Interviewer: How does a nanobody grip a site that mixes hydrophobic side chains, charges of both signs and exposed loop backbone? That is the problem posed by this VOC family protein from Actinomycetes.

The target, possibly one domain of the protein: MARLHDIVIDCARPAVTARFWAAALDGYAVAPYDDAELARLRALGIAGPEDDPTVLVEPRGVGPRLWCRLVPEPKRTRNRLHLDLVSPAPP

The starting nanobody: QVQLQESGGGLVQAGGSLRLSCAASGSTSLIVAMGWYRQAPGKEREFVAGILSTGKTNYADSVKGRFTISRDNDTVYLQMNSLKPEDTAVYYCAALAYLSPTSPFPSQYWGQGTQVTVSS

Here is the predicted structure of the unmutated complex.
Amino acid sequence: MARLHDIVIDCARPAVTARFWAAALDGYAVAPYDDAELARLRALGIAGPEDDPTVLVEPRGVGPRLWCRLVPEPKRTRNRLHLDLVSPAPP
Amino acid sequence: QVQLQESGGGLVQAGGSLRLSCAASGSTSLIVAMGWYRQAPGKEREFVAGILSTGKTNYADSVKGRFTISRDNDTVYLQMNSLKPEDTAVYYCAALAYLSPTSPFPSQYWGQGTQVTVSS
Repeated sequence: MARLHDIVIDCARPAVTARFWAAALDGYAVAPYDDAELARLRALGIAGPEDDPTVLVEPRGVGPRLWCRLVPEPKRTRNRLHLDLVSPAPP
Repeated sequence: QVQLQESGGGLVQAGGSLRLSCAASGSTSLIVAMGWYRQAPGKEREFVAGILSTGKTNYADSVKGRFTISRDNDTVYLQMNSLKPEDTAVYYCAALAYLSPTSPFPSQYWGQGTQVTVSS
């Protein structure tokens, strides 16, 4: 049986989109930028967390991780458009 | 997955200009950032300039106001003006690309490098 582990959201502004979902989803937060994460950004030539092309929104408990990633192509993507936020109804 | 080919290096007098080019091939639709690094003899490789797929640029303090990064499709350019002997290094093109169309995990790809030598 497969389990949902990661959800990938293509977006124009990963840091902004990540903060939106952390505020919208109960029990989720933008993963903190500790020294290791800041070193990762420096190694990639990224100025800081606001420019991170891949931002993690993680559950405090059980649940899939949300990855907000910068769109790779110049034209806009539509596949991050709309999630209907419903309470889980596990079988 | 992504291959990078630099060109445009060479010998130039201090105060002069040089334009580096880097063409990407392969899985280029997955590229989200391109940039330039340099390594002088006896020193660690250092970031020079980068450009995100949004067009946003970032520069090392040592090159701000002198170097300009730009992108045209899958080719990135570095315009280097007011060159100094301290800019002498091997310049490497780099690209940050996702591992697959659905992966959130990028990998960094490197060119072979092009020598820039600035003489007095």

Designer: Every structure and binding effect here is computed rather than measured. Numbering runs sequentially along each chain, with no antibody scheme. Each design is made from the best so far, which we call the parent.

Interviewer: Does P104M, in the binder's CDR3, do anything to binding?

Designer: Pro104 rests against target Val8 and Trp67, and its backbone hydrogen-bonds to target Thr54. The mutation is predicted to weaken binding. Methionine keeps those contacts and reaches target Asp6, but binder Tyr98 loses a hydrogen bond to the target backbone. Proline's rigidity may help shape the loop.

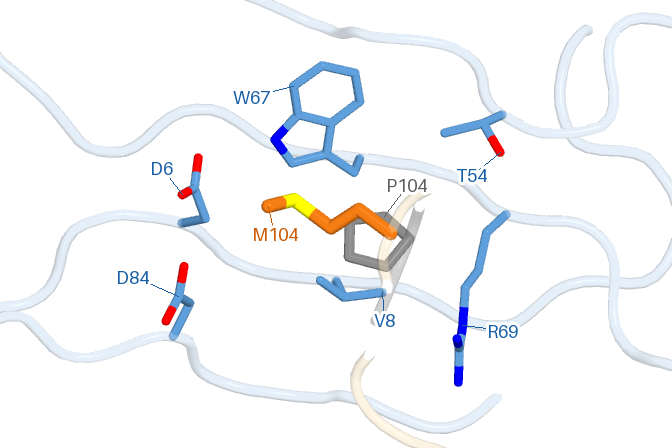
P104M near target Asp6, Val8, Thr54 and Trp67, with the old side chain gray, the new one orange and target residues blue. These views use one predicted model apiece and draw its polar contacts as dashes; only those that persist from model to model count as bonds in the text.

Interviewer: Binder Tyr98 lies against target Arg69 and hydrogen-bonds to the backbone of Pro53 and Leu70. Is Y98R worth making?

Designer: Probably not; predicted binding falls sharply. No reliable pose emerges, so I can't describe new contacts. Plausibly, it is costly to lose the aromatic ring and put a positive charge beside target Arg69.

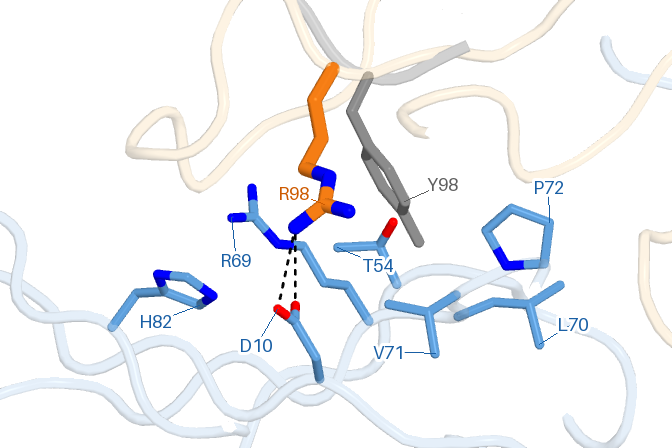
Y98R with target Thr54, Arg69, Leu70 and Pro72.

Interviewer: Is M34R, in CDR1, likely to gain or lose affinity?

Designer: Binder Met34 has no consistent contact with the target, and the prediction is a gain. Arginine forms a salt bridge with target Glu73, while binder Ile31 gains packing and a backbone-to-backbone hydrogen bond with that same glutamate. The long, positive side chain probably secures CDR1 against this target loop. This design becomes the parent.

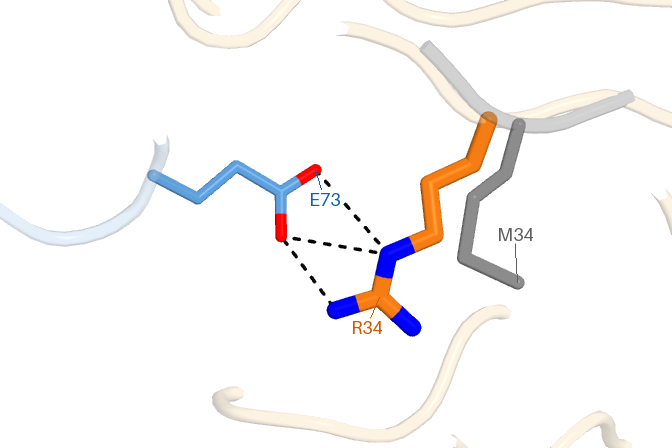
M34R with target Glu73.

Interviewer: Binder Lys56, in CDR2, forms a salt bridge with target Asp51. If I only have budget for improvements, does K56S qualify?

Designer: It doesn't; computed binding goes down. Serine makes no lasting contact, and binder Leu52 also comes away from Asp51. That aspartate seems to need a partner with lysine's reach and charge.

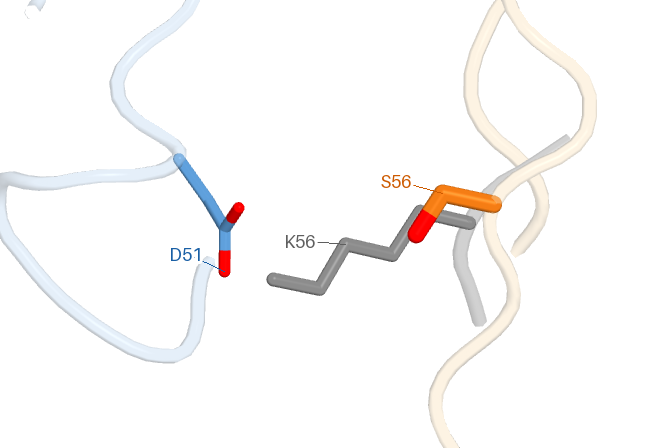
K56S with target Asp51.

Interviewer: Relative to the parent, is S53G tighter or looser?

Designer: Binder Ser53, also in CDR2, hydrogen-bonds to the backbone of target Val71 and sits against Pro72 and Glu73. The design is predicted to be looser. Glycine only grazes that stretch. With no hydroxyl to offer and a more flexible backbone, it probably holds the target loop less well.

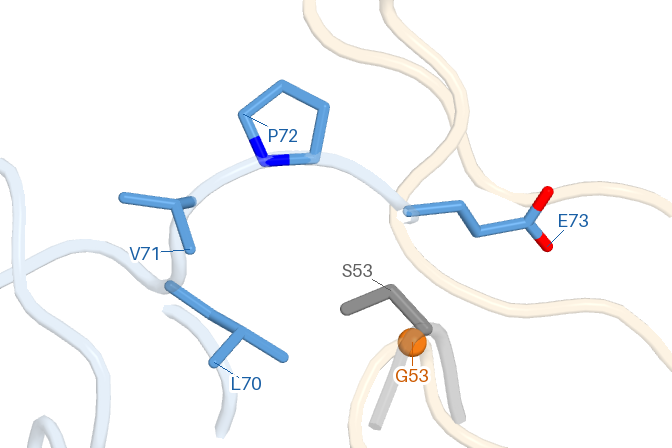
S53G with target Leu70, Val71, Pro72 and Glu73.

Interviewer: Binder Ala33, in CDR1, has no regular partner on the target. Is the nanobody a worse binder after A33L?

Designer: No, it is predicted to bind better. Leucine reaches target Leu44 and Ile46. Covering these hydrophobic side chains likely outweighs the loss of binder Pro104's backbone hydrogen bond. A33L is carried forward with M34R.

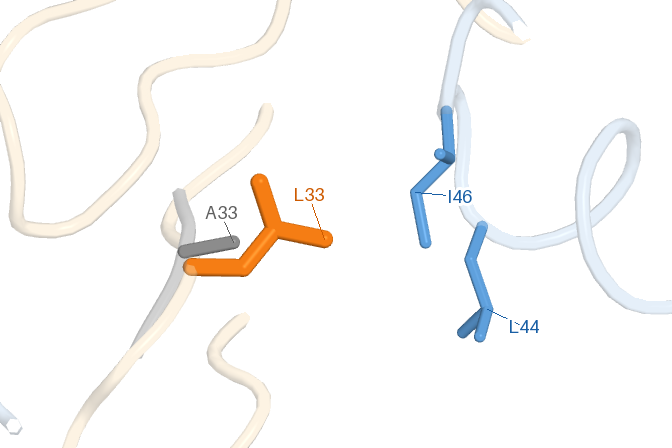
A33L with target Leu44 and Ile46.

Interviewer: Do V32I and P106Y together change binding at all?

Designer: In CDR1, Val32 contacts target Pro53 and Leu70; in CDR3, Pro106 just brushes target Thr54. The pair strengthens predicted binding, and both mutations join the parent. Ile32 contacts target Pro53 and Pro72. Tyr106 hydrogen-bonds to target Arg40 and lies against Leu44, Pro53 and Thr54, although binder Leu33 loses touch with Leu44. A ring with a polar tip seems suited to that mixed surface, but this design can't divide the credit between the mutations.

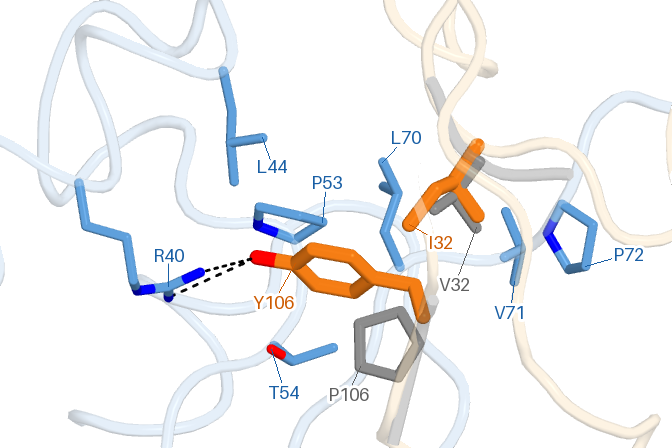
V32I and P106Y with target Arg40, Leu44, Pro53, Thr54, Leu70 and Pro72.

Interviewer: I'm thinking about L30K in CDR1, where the leucine only skims target Pro72. Worth it?

Designer: Probably not; binding is predicted to fall. Lysine skims Pro72 too, but binder Ile31 loses its hold on target Glu73, and binder Arg34 loses its salt bridge. The cost appears indirect, and the contacts at position 30 don't explain it.

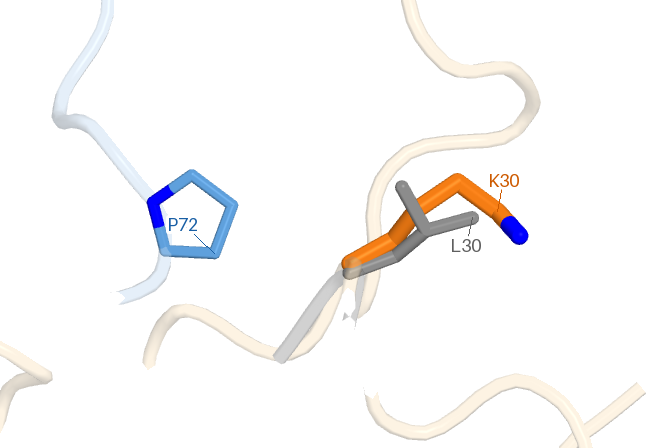
L30K with target Pro72.

Interviewer: Assess I31Y. Would it gain or lose affinity?

Designer: Binder Ile31 meets target Glu73 through both packing and a backbone hydrogen bond. A large loss of affinity is expected. Tyrosine finds no stable contact, and the nanobody adopts a different pose. The bulky ring may not fit where the two backbones meet.

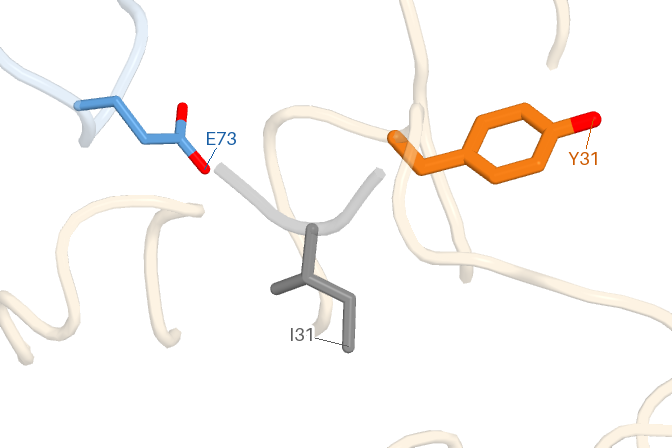
I31Y with target Glu73.

Interviewer: Binder Thr102, in CDR3, makes only glancing contact with target Val8 and Arg69. Does T102L earn a place in a budget reserved for gains?

Designer: It doesn't; predicted binding drops steeply. Leu102 contacts target Trp67, and its backbone hydrogen-bonds to target Arg65. However, target Glu73 loses its contacts with binder Ile31 and its salt bridge with binder Arg34. Accommodating the larger side chain in CDR3 may pull CDR1 out of position.

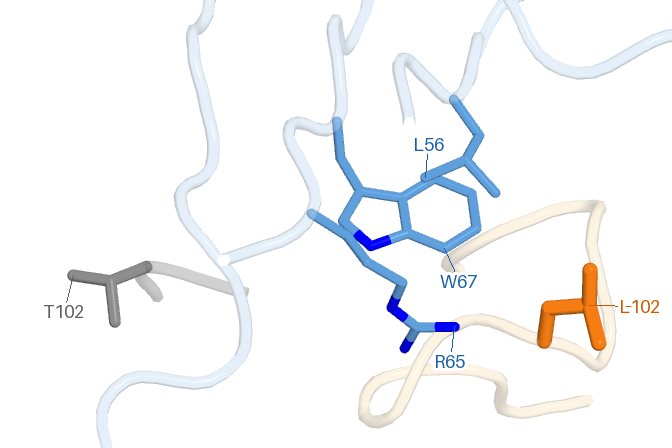
T102L, with the old binder laid onto the new pose, near target Leu56, Arg65 and Trp67.

Interviewer: Take that same lightly engaged threonine and make T102S. Tighter or looser than the parent?

Designer: Neither; modelled affinity is about the same, and the parent keeps threonine. Serine brushes the same target residues, Val8 and Arg69. The methyl group seems dispensable while the side chain stays small and polar.

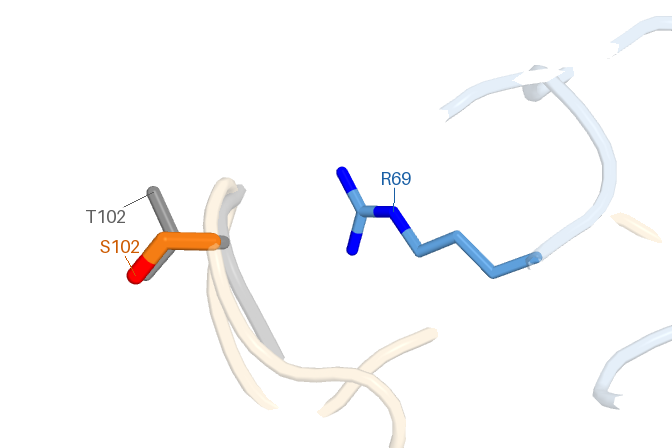
T102S with target Arg69.

Interviewer: Is the binder worse after F105V?

Designer: Phe105, in CDR3, leans on target Trp67. The design is predicted to bind about the same, so the parent stands. Valine makes no persistent contact, which suggests that this aromatic pairing contributes little.

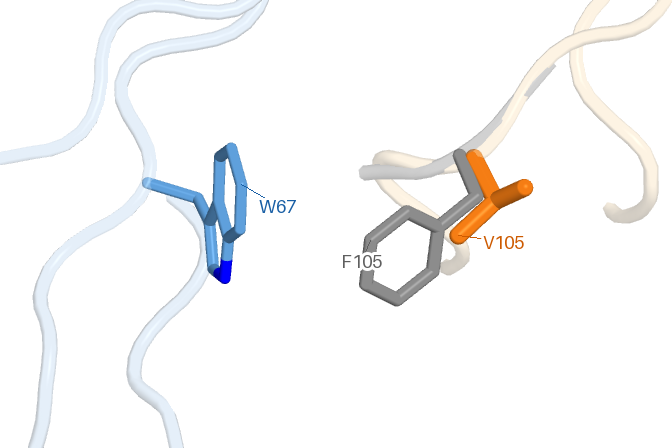
F105V with target Trp67.

Interviewer: Binder Tyr106 hydrogen-bonds to target Arg40 and covers Leu44, Pro53 and Thr54. Does Y106I have any effect?

Designer: Yes, it weakens predicted binding. Isoleucine hardly reaches that surface, and binder Leu33 loses contact with target Ile46. Because binder Ile32 is unchanged, this supports a contribution from the tyrosine itself, probably through its reach and hydroxyl.

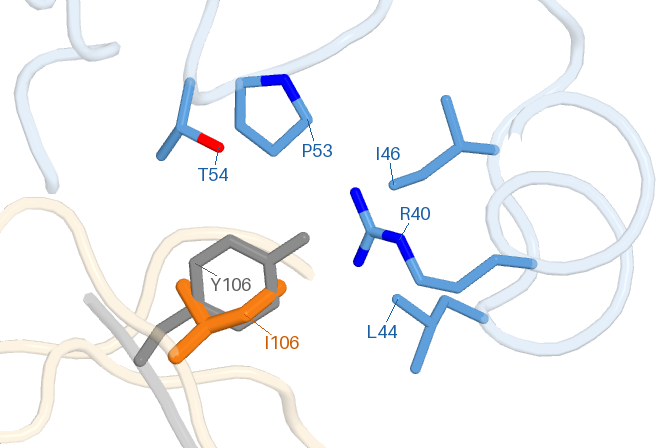
Y106I with target Arg40, Leu44, Ile46, Pro53 and Thr54.

Interviewer: What about T54N in the binder's CDR2? Is that worthwhile?

Designer: The binder's own Thr54 has only faint contact with target Ala12 and Leu70. The mutation is probably worthwhile, as a gain is predicted. Asparagine hydrogen-bonds to the backbone of Ala12 and settles against Leu70. Its amide extends farther than threonine's hydroxyl, which may close the gap. This design is the new parent.

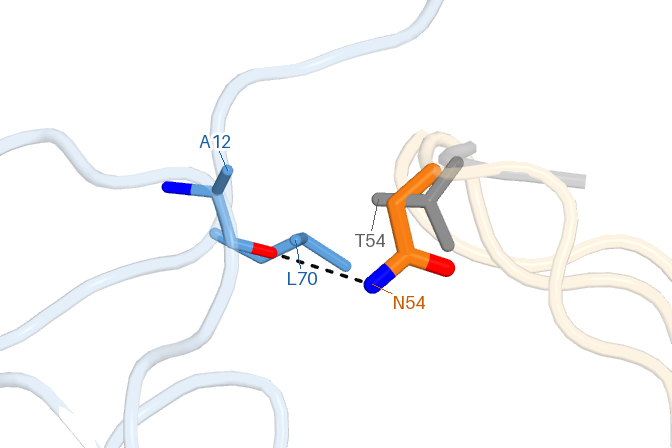
Binder T54N with target Ala12 and Leu70.

Interviewer: Assess F105Q with Y106N. Is affinity likely to rise or fall?

Designer: In this parent, Phe105 touches target Trp67, while Tyr106 engages target Arg40, Leu44 and Thr54. Affinity is predicted to fall a long way. Neither amide holds a contact, the pose shifts, and CDR1 loses contacts with target Pro72 and Glu73. The earlier single mutations point toward the missing tyrosine, but they used different replacements, so either mutation or both could be responsible.

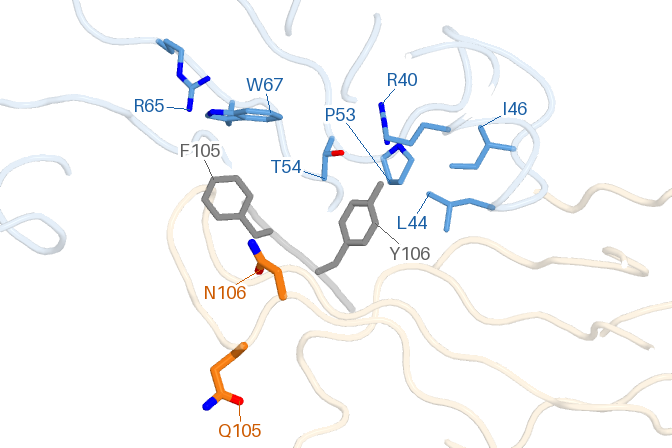
F105Q and Y106N with target Arg40, Leu44, Thr54 and Trp67.

Interviewer: Binder Pro104 still sits against target Val8 and Trp67. If I pay only for stronger binding, does P104D qualify?

Designer: It doesn't; computed binding declines. Aspartate keeps contact with Trp67 but brings its negative charge close to target Asp6, so repulsion is likely. Since neutral methionine also fares worse, losing the proline ring may matter as well.

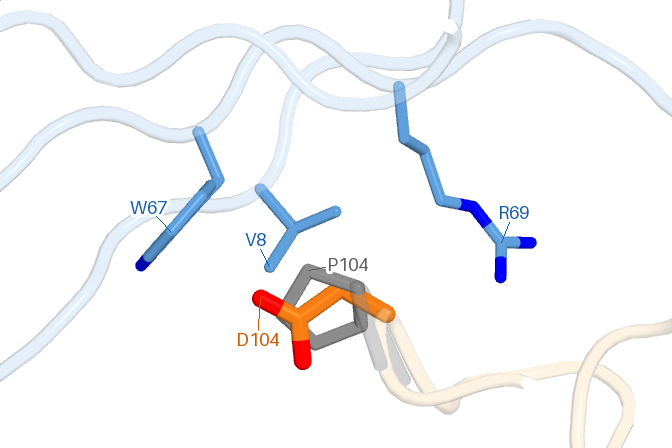
P104D with target Val8, Trp67 and Arg69.

Interviewer: Is a design with P101E and Y106E tighter or looser than the parent?

Designer: Binder Pro101 hydrogen-bonds through its backbone to target Arg69, and Tyr106 spans target Arg40, Leu44 and Thr54. The prediction is looser. Glu101 keeps the backbone bond, while Glu106 hydrogen-bonds to target Thr54 but gives up the tyrosine's packing and its bond to Arg40. Some contacts appear elsewhere, but binder Tyr37 and Asn54 lose hydrogen bonds to the target backbone. Losing the ring is a plausible cause, though neither mutation is isolated.

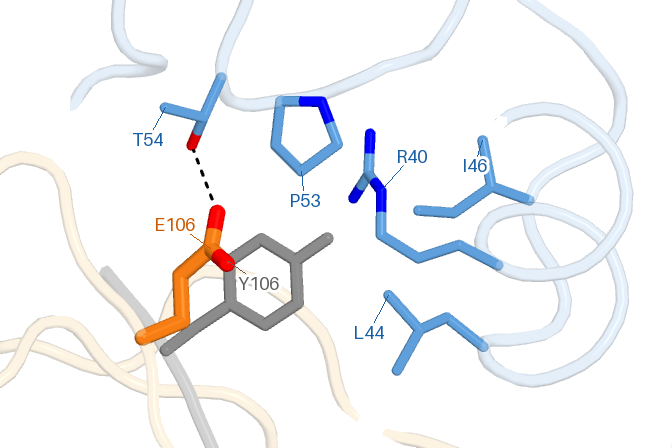
Y106E with target Arg40, Leu44, Ile46, Pro53 and Thr54.

Interviewer: Which design comes out best overall?

Designer: The one carrying V32I, A33L, M34R, T54N and P106Y. It is predicted to bind far better than the starting nanobody, and its interface is modelled with confidence.

Its sequence: QVQLQESGGGLVQAGGSLRLSCAASGSTSLIILRGWYRQAPGKEREFVAGILSNGKTNYADSVKGRFTISRDNDTVYLQMNSLKPEDTAVYYCAALAYLSPTSPFYSQYWGQGTQVTVSS

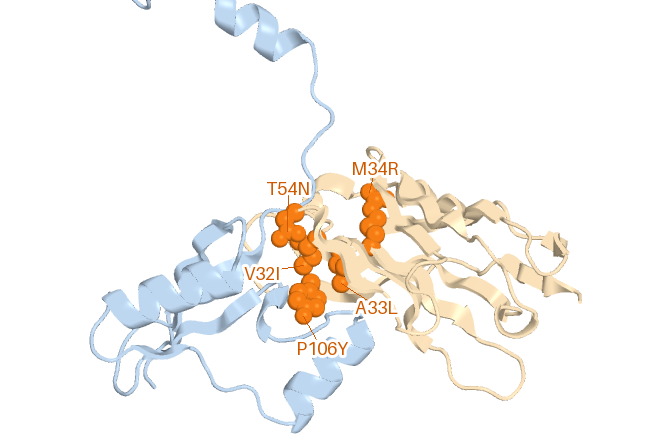
The whole final complex, with the target pale blue, the binder pale orange and the side chains that differ from the start as orange spheres.

Interviewer: So what does this target want from a binder?

Designer: The predictions favor long, positive side chains facing its acidic residues. Binder Arg34 pairs with target Glu73, as does framework Arg71 in the final model, and binder Lys56 pairs with target Asp51. They also favor polar groups that reach exposed target backbone: binder Ser53 to Val71, Asn54 to Ala12, and Tyr98 to Leu70. Binder Tyr37 and Asn58 do similar work around target Gly45, though no mutation tests them.

For packing, they favor binder Leu33 against target Ile46, Ile31 alongside target Glu73, and Pro104 against target Val8 and Trp67. Binder position 106 does best with tyrosine, which covers target Leu44 while bonding to Arg40. Binder Ile32 fits, but its separate value is unknown. There is some freedom in CDR3, where position 102 accepts serine and 105 accepts valine.

The predictions argue against replacing the binder's Tyr98 or Tyr106, placing an acid near target Asp6, or using lysine at binder position 30, tyrosine at 31 or leucine at 102. Those last three all disturb CDR1's hold on target Glu73, so weigh any new contact against what it displaces elsewhere.